Designing a minibinder against a methyltransferase type 11 domain-containing protein

The site on this Chloroflexota bacterium protein posed a mixed chemical problem: a binder had to cover a largely nonpolar helix face and nearby aromatic side chains while accommodating the charged groups around them. All structures and binding outcomes described here were computed, and none was measured.

Target sequence: MPTREEIIVKHVAPFIPAQKNILEIGAGNGLVAESLQRQSGASFTLLDVVDYNRTALKLHVFDGRTLPFDDNAFDLTLLIFVLHHNPDPRPVLREAMRVARHGILLVENDVQGAVRKPLTQMVDSTEFIHRGVPRCYFTKSTAEWLTLLREFSPQTKVLARFKIGWFWNNIVLQVAK

Starting binder: MTKKEKQELLEAIRQATIKIGFGLADEADDTGDKEFSRFVIKNFRIAMFTIAGLRLEIDALPN

Backbone model:
């Protein structure tokens, strides 16, 4: 059975342009970026608030606020399951747009339904207790994500949908600059 | 059963519980049946947090 990282890589890789310079914000252990680099031929730089990097890729540690890069330093920024940890994701989105020449590629949970939503939160809570996986405090439906992201780019669109396990519905979103 | 075997069994039970609960959640959301919706939410909460407690107890066992 595929790992969580393998599932993410499978559904994100089609949208990673070859020979481009990509910043992954909130990169964690770096394994997804390493696999994407290997498959796509793009160059990945990692950024996080803590250094959990398990790869040979370059990781920058930052304070969680201002990215230590110039405008348009990268072709694309990649945020994989990062935004839902923020009560207000707009500051992170502004910085991610600022440093990216062509915009943002996002992977997020799609949480909707009056019954499905609270059940998803219960699974998340019990996964945190046992696995130490960061909680998904500020989840949104696809429509809510699009409403927010279209403030930054009216052309924002859903590129793909996929499941992790069979209880996490996920979307890949393009926020074109 | 060994500690590891208990952990594996409980994880299998957890996965089955999640699968059943989300199937019921989707049915409740599709029909809009409010009483069924409340029933699914209540019982799923009980099941998931019972499993979480059992996992903590099993994890605390000696190997």
């Amino acid at each position: 059975m595929p790992t969580r990282e393998e599932i993410i890589v499978k559904h994100v890789a089609p949208f990673i342009p070859a020979q481009k310079n990509i910043l992954e914000i909130g990169a964690g252990n770096g394994l997804v970026a390493e696999s994407l680099q290997r498959q796509s031929g793009a160059s990945f730089t990692l950024l996080d608030v803590v250094d959990y990097n398990r790869t040979a890729l370059k990781l920058h540690v930052f304070d969680g606020r201002t990215l230590p890069f110039d405008d348009n330093a990268f072709d694309l920024t990649l945020l994989i399951f990062v935004l839902h940890h923020n009560p207000d994701p707009r500051p992170v989105l502004r910085e991610a747009m600022r440093v990216a020449r062509h915009g943002i590629l996002l992977v997020e949970n799609d949480v909707q339904g009056a019954v499905r939503k609270p059940l998803t939160q219960m699974v998340d809570s019990t996964e945190f207790i046992h696995r130490g996986v960061p909680r998904c405090y500020f989840t949104k439906s696809t429509a809510e994500w699009l409403t927010l992201l279209r403030e930054f780019s009216p052309q924002t669109k859903v590129l793909a949908r996929f499941k992790i396990g069979w209880f996490w519905n996920n979307i890949v979103l393009q926020v074109a600059k | 059963m060994t500690k590891k075997e208990k952990q594996e069994l409980l994880e299998a039970i957890r996965q089955a519980t999640i699968k059943i609960g989300f199937g019921l959640a989707d049915e409740a959301d599709d029909t809009g049946d409010k009483e069924f919706s409340r029933f699914v939410i209540k019982n799923f909460r009980i099941a998931m947090f019972t499993i979480a407690g059992l996992r903590l107890e099993i994890d605390a066992l000696p190997n």

Edits were always to the 63-residue binder, and any higher residue number belongs to the target. The binder began with two helices against the site, its nonpolar side chains covering target V115, L119, M122, V123 and F167. Binder D29 hydrogen-bonded to the target backbone at A114, V115 and R116.

Trial 1. R14K and I18P changed the binder's first helix, where R14 formed a salt bridge with target E127 and I18 lay against V123 and F167. The variant ranked far below the starting design, which remained the running best. No reliable pose emerged. Proline lacks a backbone NH and may have disrupted the helix, although its effect was not separated from that of the lysine.

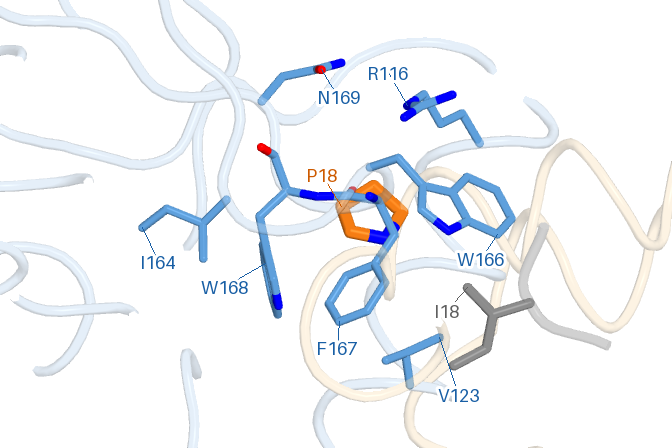
I18P, overlaid on the earlier pose near target V123, F167 and W168, with the old side chain gray, the new one orange and target residues blue. Each close-up shows one of several predicted models, with close polar atoms joined by dashes; some don't hold up in repeat predictions, and the text doesn't count them.

Trial 2. K19A replaced a lysine touching target W166, and A52L an alanine that touched T126 and H130 and made a backbone hydrogen bond to the latter. Predicted binding improved, and both edits were kept. L52 reached I129 as well as T126 and H130, while A19 only grazed F167. Elsewhere, binder F22 gained W168 and D59 hydrogen-bonded to H130, which L56 no longer touched. Leucine plausibly covered more nonpolar surface, but either edit could have contributed.

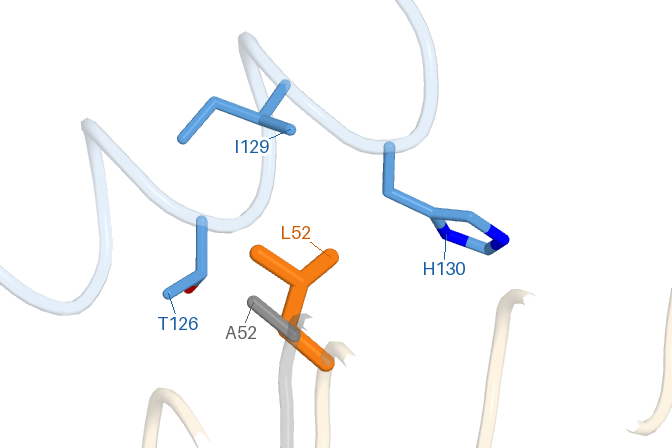
A52L beside target T126, I129 and H130.

Trial 3. Q15M and F22M came together. Q15 had scarcely reached target F167, whereas F22 contacted R116, L119, T120, V123, F167 and W168. The variant ranked higher and became the running best. M15 settled against F167, M22 retained R116, L119, F167 and W168, and binder I18 gained W168. Flexible, nonpolar methionines may have fitted more easily around the target's aromatic pair.

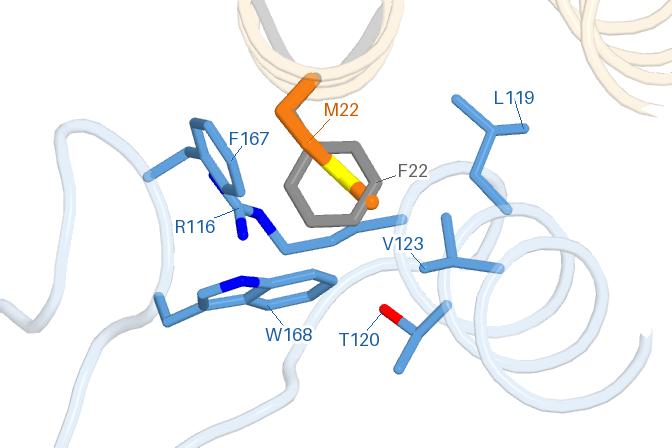
F22M among target R116, L119, T120, V123, F167 and W168.

Trial 4. F44G and R55K altered the second helix. F44 had covered target L119, M122 and V123, while R55 paired with E127, hydrogen-bonded to H130 and sat near the like-charged R131. Predicted binding was greatly reduced, and neither edit was kept. G44 made only marginal contact, and K55 rested on H130 without arginine's polar bonds. Lost nonpolar cover, a more flexible helix and the missing salt bridge were all plausible causes.

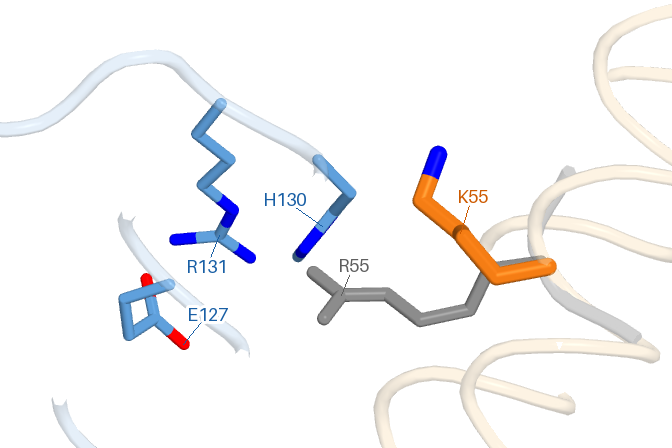
R55K with target E127, H130 and R131.

Trial 5. R45P replaced an arginine lying against target M122, and R55G the one engaging E127 and H130. This design was expected to be a much weaker binder and was dropped. It could not be placed on the target with confidence. Proline and glycine both tend to destabilize helices, so the fold may have suffered along with the contacts.

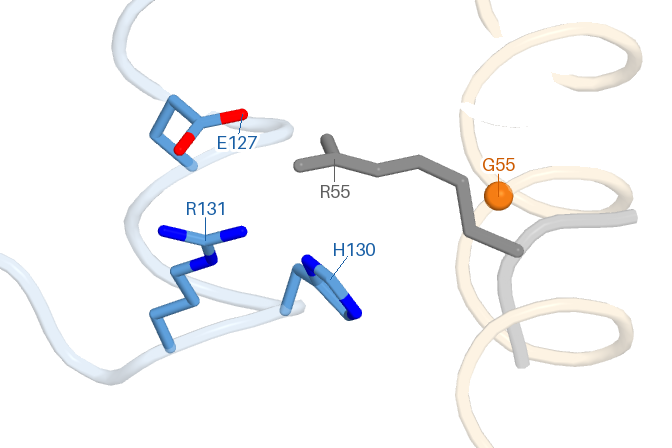
R55G, overlaid on the earlier pose near target E127, H130 and R131.

Trial 6. F44Y and F49W exchanged aromatic side chains, the first previously against target L119, M122 and V123, the second against T126. The pair ranked higher and was carried forward. Y44 retained L119 and M122 but not V123, and W49 spanned T126 and I129. The larger indole may have covered more of the target helix, and the tyrosine hydroxyl may have suited a partly exposed position. Neither edit was tested alone.

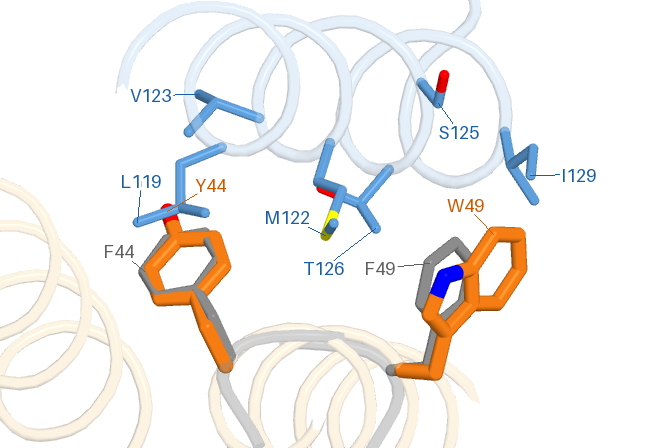
F44Y and F49W alongside target L119, M122, T126 and I129.

Trial 7. M22F and A25R changed neighboring turns of the first helix. In the running best, M22 touched target R116, L119, T120, F167 and W168, and A25 touched V115 and R116. Predicted binding fell sharply, so the edits were discarded. No dependable pose was available to explain this. An arginine at position 25 could have been both crowded and repelled by target R116, and the ring at 22 may have added strain.

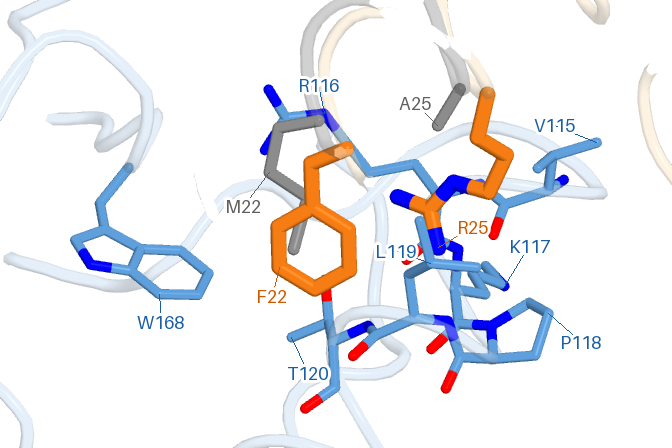
M22F and A25R, overlaid on the earlier pose near target V115, R116, L119 and W168.

Trial 8. D26R reversed the charge of a residue paired with target R116, and R45Q replaced the arginine on M122. The variant ranked lower and was set aside. It took a different pose, in which Q45 hydrogen-bonded to target D48 and touched target V49, while R26 had no consistent partner. Turning the attraction to R116 into repulsion may have disfavored the original placement.

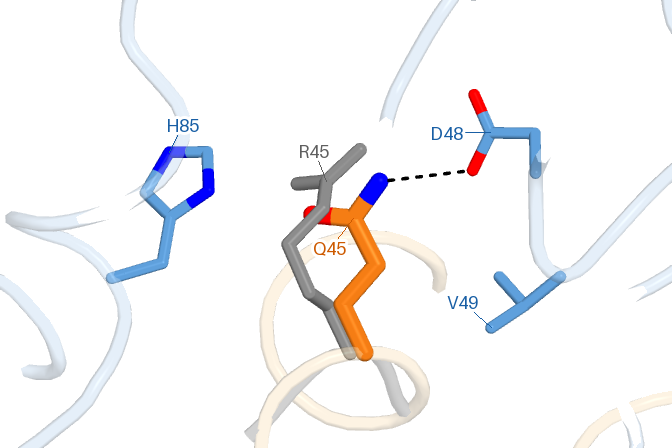
R45Q near target D48, V49 and H85, with the earlier binder overlaid on the variant's pose.

Trial 9. M15Y and Y44H replaced side chains resting on target F167 and on L119 and M122, respectively. Predicted binding was essentially unchanged, and the running best stood. Y15 contacted W166 and F167 and hydrogen-bonded to the G165 backbone, while H44 kept both of tyrosine's partners. The added contacts brought no clear benefit: either both rings were tolerated, or a gain at one position offset a loss at the other.

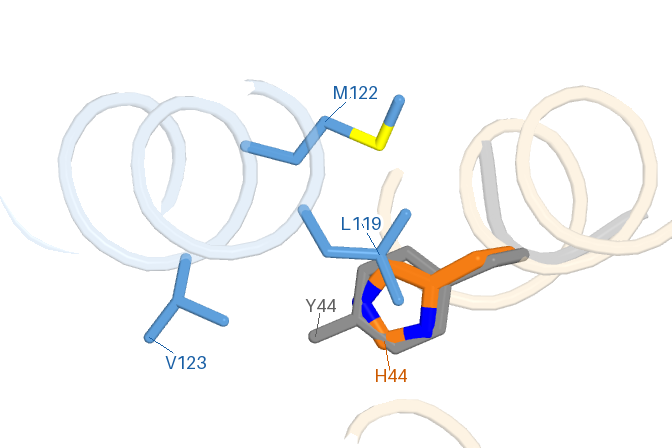
Y44H beside target L119, M122 and V123.

Trial 10. A19L and A28P changed alanines that touched target F167 and V115, respectively. The design ranked far lower and was not kept. Its placement was too uncertain for contacts to be read. Proline probably distorted the first helix next to binder D29 and its hydrogen bonds to the target backbone, though crowding by leucine could not be excluded.

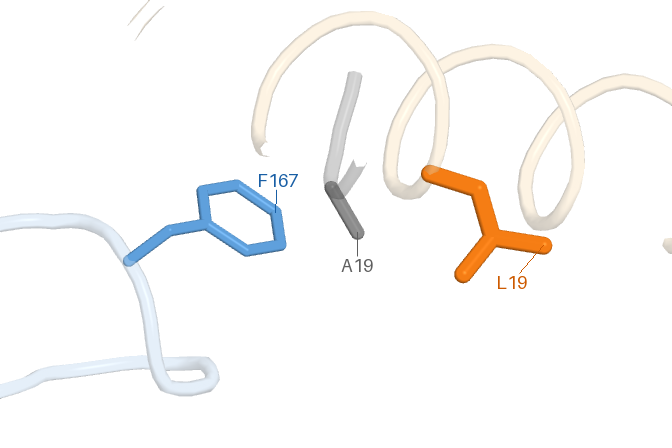
A19L, overlaid on the earlier pose beside target F167.

Trial 11. R14M replaced the salt-bridge partner of target E127, and I41Y a side chain nestled against V115, P118 and L119. A much weaker binder was predicted, leaving the running best in place. No trustworthy pose resulted. Methionine could not preserve the charge pair, and tyrosine may have been too large for the space that isoleucine filled.

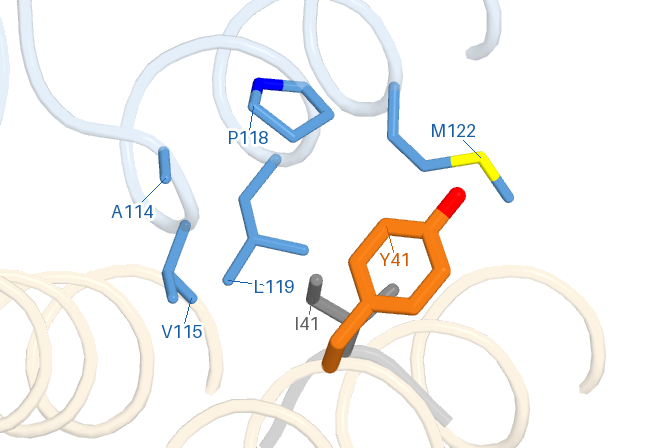
I41Y with target V115, P118, L119 and M122.

Trial 12. G53D, a single edit in the second helix, changed a residue with no persistent target contact. Predicted binding improved, making this the running best. D53 had no persistent contact either, so the interface did not explain the gain. Replacing glycine may have steadied the helix, or the added negative charge may have helped at a distance.

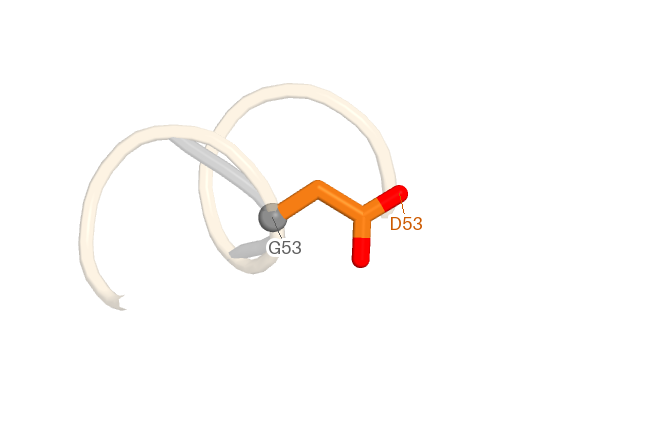
G53D, with no target residue close enough to be drawn.

Trial 13. R55Y and D59L replaced two residues that hydrogen-bonded to target H130, with R55 also bridging to E127. The variant ranked far lower and was discarded. Y55 still touched H130 and bonded to its backbone, but the salt bridge was gone, L59 found no lasting partner, and binder L52 lost T126. As in trial 4, contact with H130 seemed a poor substitute for the full polar network.

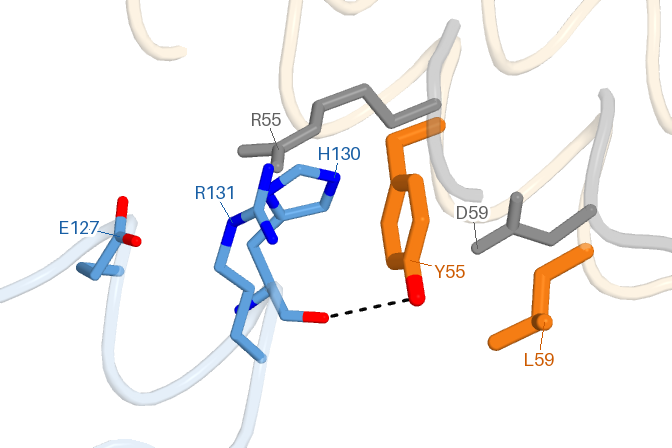
R55Y and D59L near target E127, H130 and R131.

Trial 14. A19Y enlarged the residue beside target F167, and Y44D put an acid where a ring had covered L119 and M122. Predicted binding dropped steeply, and neither edit was retained. The binder was repositioned, with Y19 on target L119, V123 and Y137, and D44 against G165, W166 and F167, bonding to the backbone of the last two. The original pose probably could not accommodate a carboxylate on nonpolar surface, a bulky ring at 19, or both.

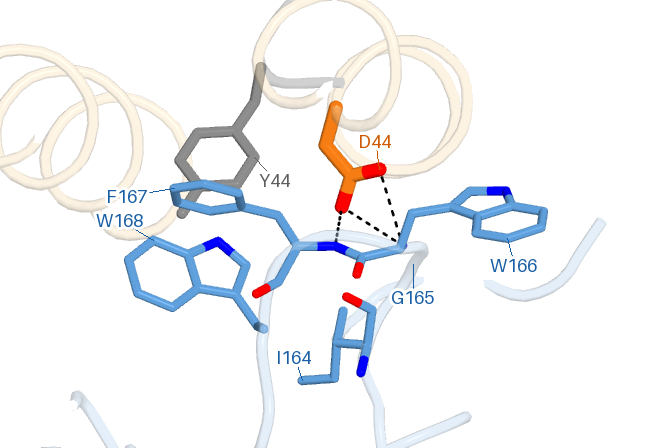
Y44D near target G165, W166 and F167, with the earlier binder overlaid on the variant's pose.

Trial 15. M22F was combined with W49E. In the running best, M22 contacted target R116, L119, F167 and W168, and W49 lay across M122, S125 and T126. The combination ranked far lower and was dropped. F22 added T120 and V123, but E49 made no stable contact, binder L52 lost H130, and R55 lost its salt bridge to E127. Removing the indole may have loosened the second helix's hold on the target.

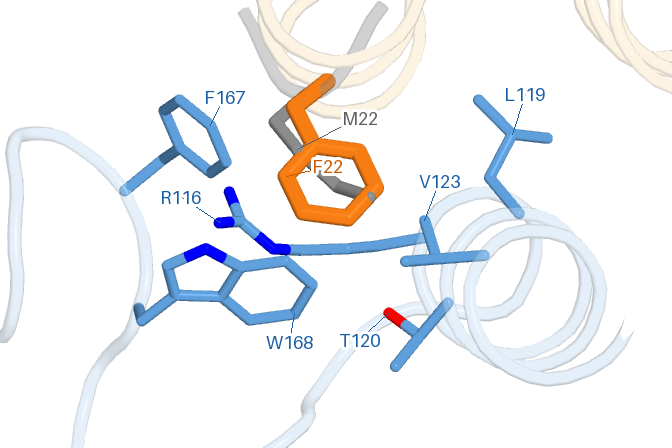
M22F among target R116, L119, T120, V123, F167 and W168.

Trial 16. M22F was made alone, replacing the same contacts with target R116, L119, F167 and W168. Predicted binding was reduced, so methionine stayed. F22 kept those partners and added T120, but binder I18 lost W168, suggesting that the rigid ring disturbed neighboring packing. This isolated a preference for methionine at 22 and implied that W49E had contributed to the larger drop in trial 15.

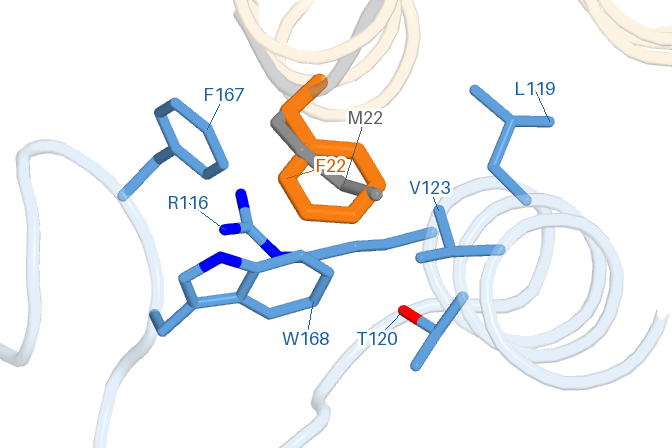
M22F beside target R116, L119, T120, F167 and W168.

Trial 17. Y44Q replaced the ring on target L119 and M122, and M48L the methionine on V123. The design was expected to be a weaker binder and was not adopted. Q44 touched only L119, L48 met M122 instead of V123, and binder W49 lost M122. Thinner coverage of this nonpolar stretch was the likely cost, though it could not be assigned to one edit.

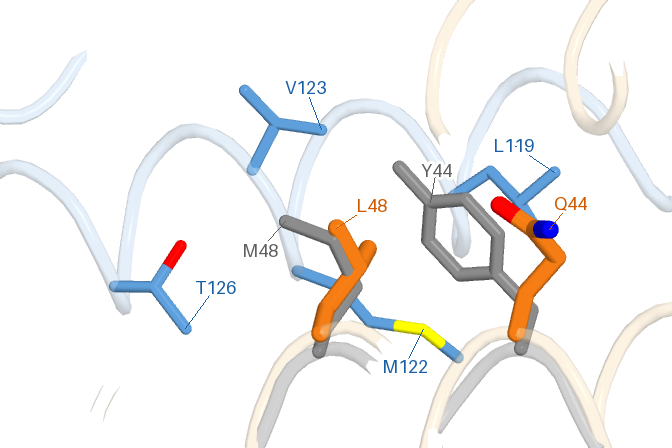
M48L and Y44Q with target L119, M122, V123 and T126.

The overall best was the design from trial 12, carrying Q15M, K19A, F22M, F44Y, F49W, A52L and G53D. It ranked far above the start, and its interface was predicted with confidence.

Final binder: MTKKEKQELLEAIRMATIAIGMGLADEADDTGDKEFSRFVIKNYRIAMWTILDLRLEIDALPN

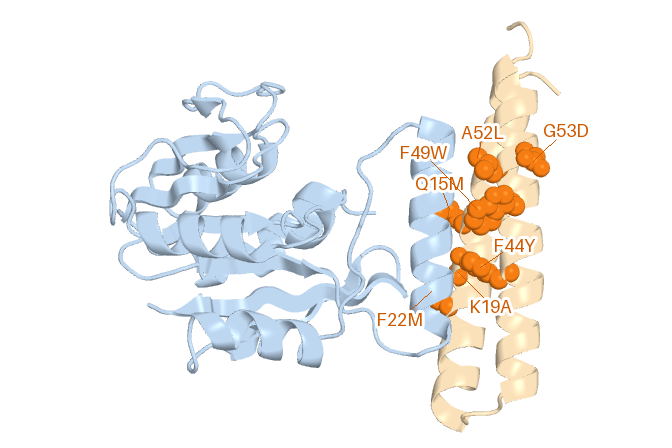
The whole final complex, with the target pale blue, the binder pale orange and side chains that differ from the start as orange spheres.

The predictions favored two intact binder helices with a nonpolar center and polar anchors, although paired edits left most individual preferences tentative. On the first helix, this meant M15, I18 and a small A19 around target F167, and methionine over phenylalanine at 22. Small A25 and A28 and aliphatic V40 and I41 surrounded target V115. Along the target helix, the favored binder offered a ring at 44, methionine at 48, tryptophan at 49 and leucine at 52. Away from the interface, aspartate outranked glycine at 53.

The favored polar anchors were binder R14 and R55 for target E127, D26 for R116, and R55 and D59 for H130. Binder D29 kept its bonds to the target backbone but was never varied. The predictions disfavored designs that put proline or glycine into the helices, placed bulky residues at 19, 25 or 41, exchanged the rings at 44 or 49 for acids, or gave up the salt bridges.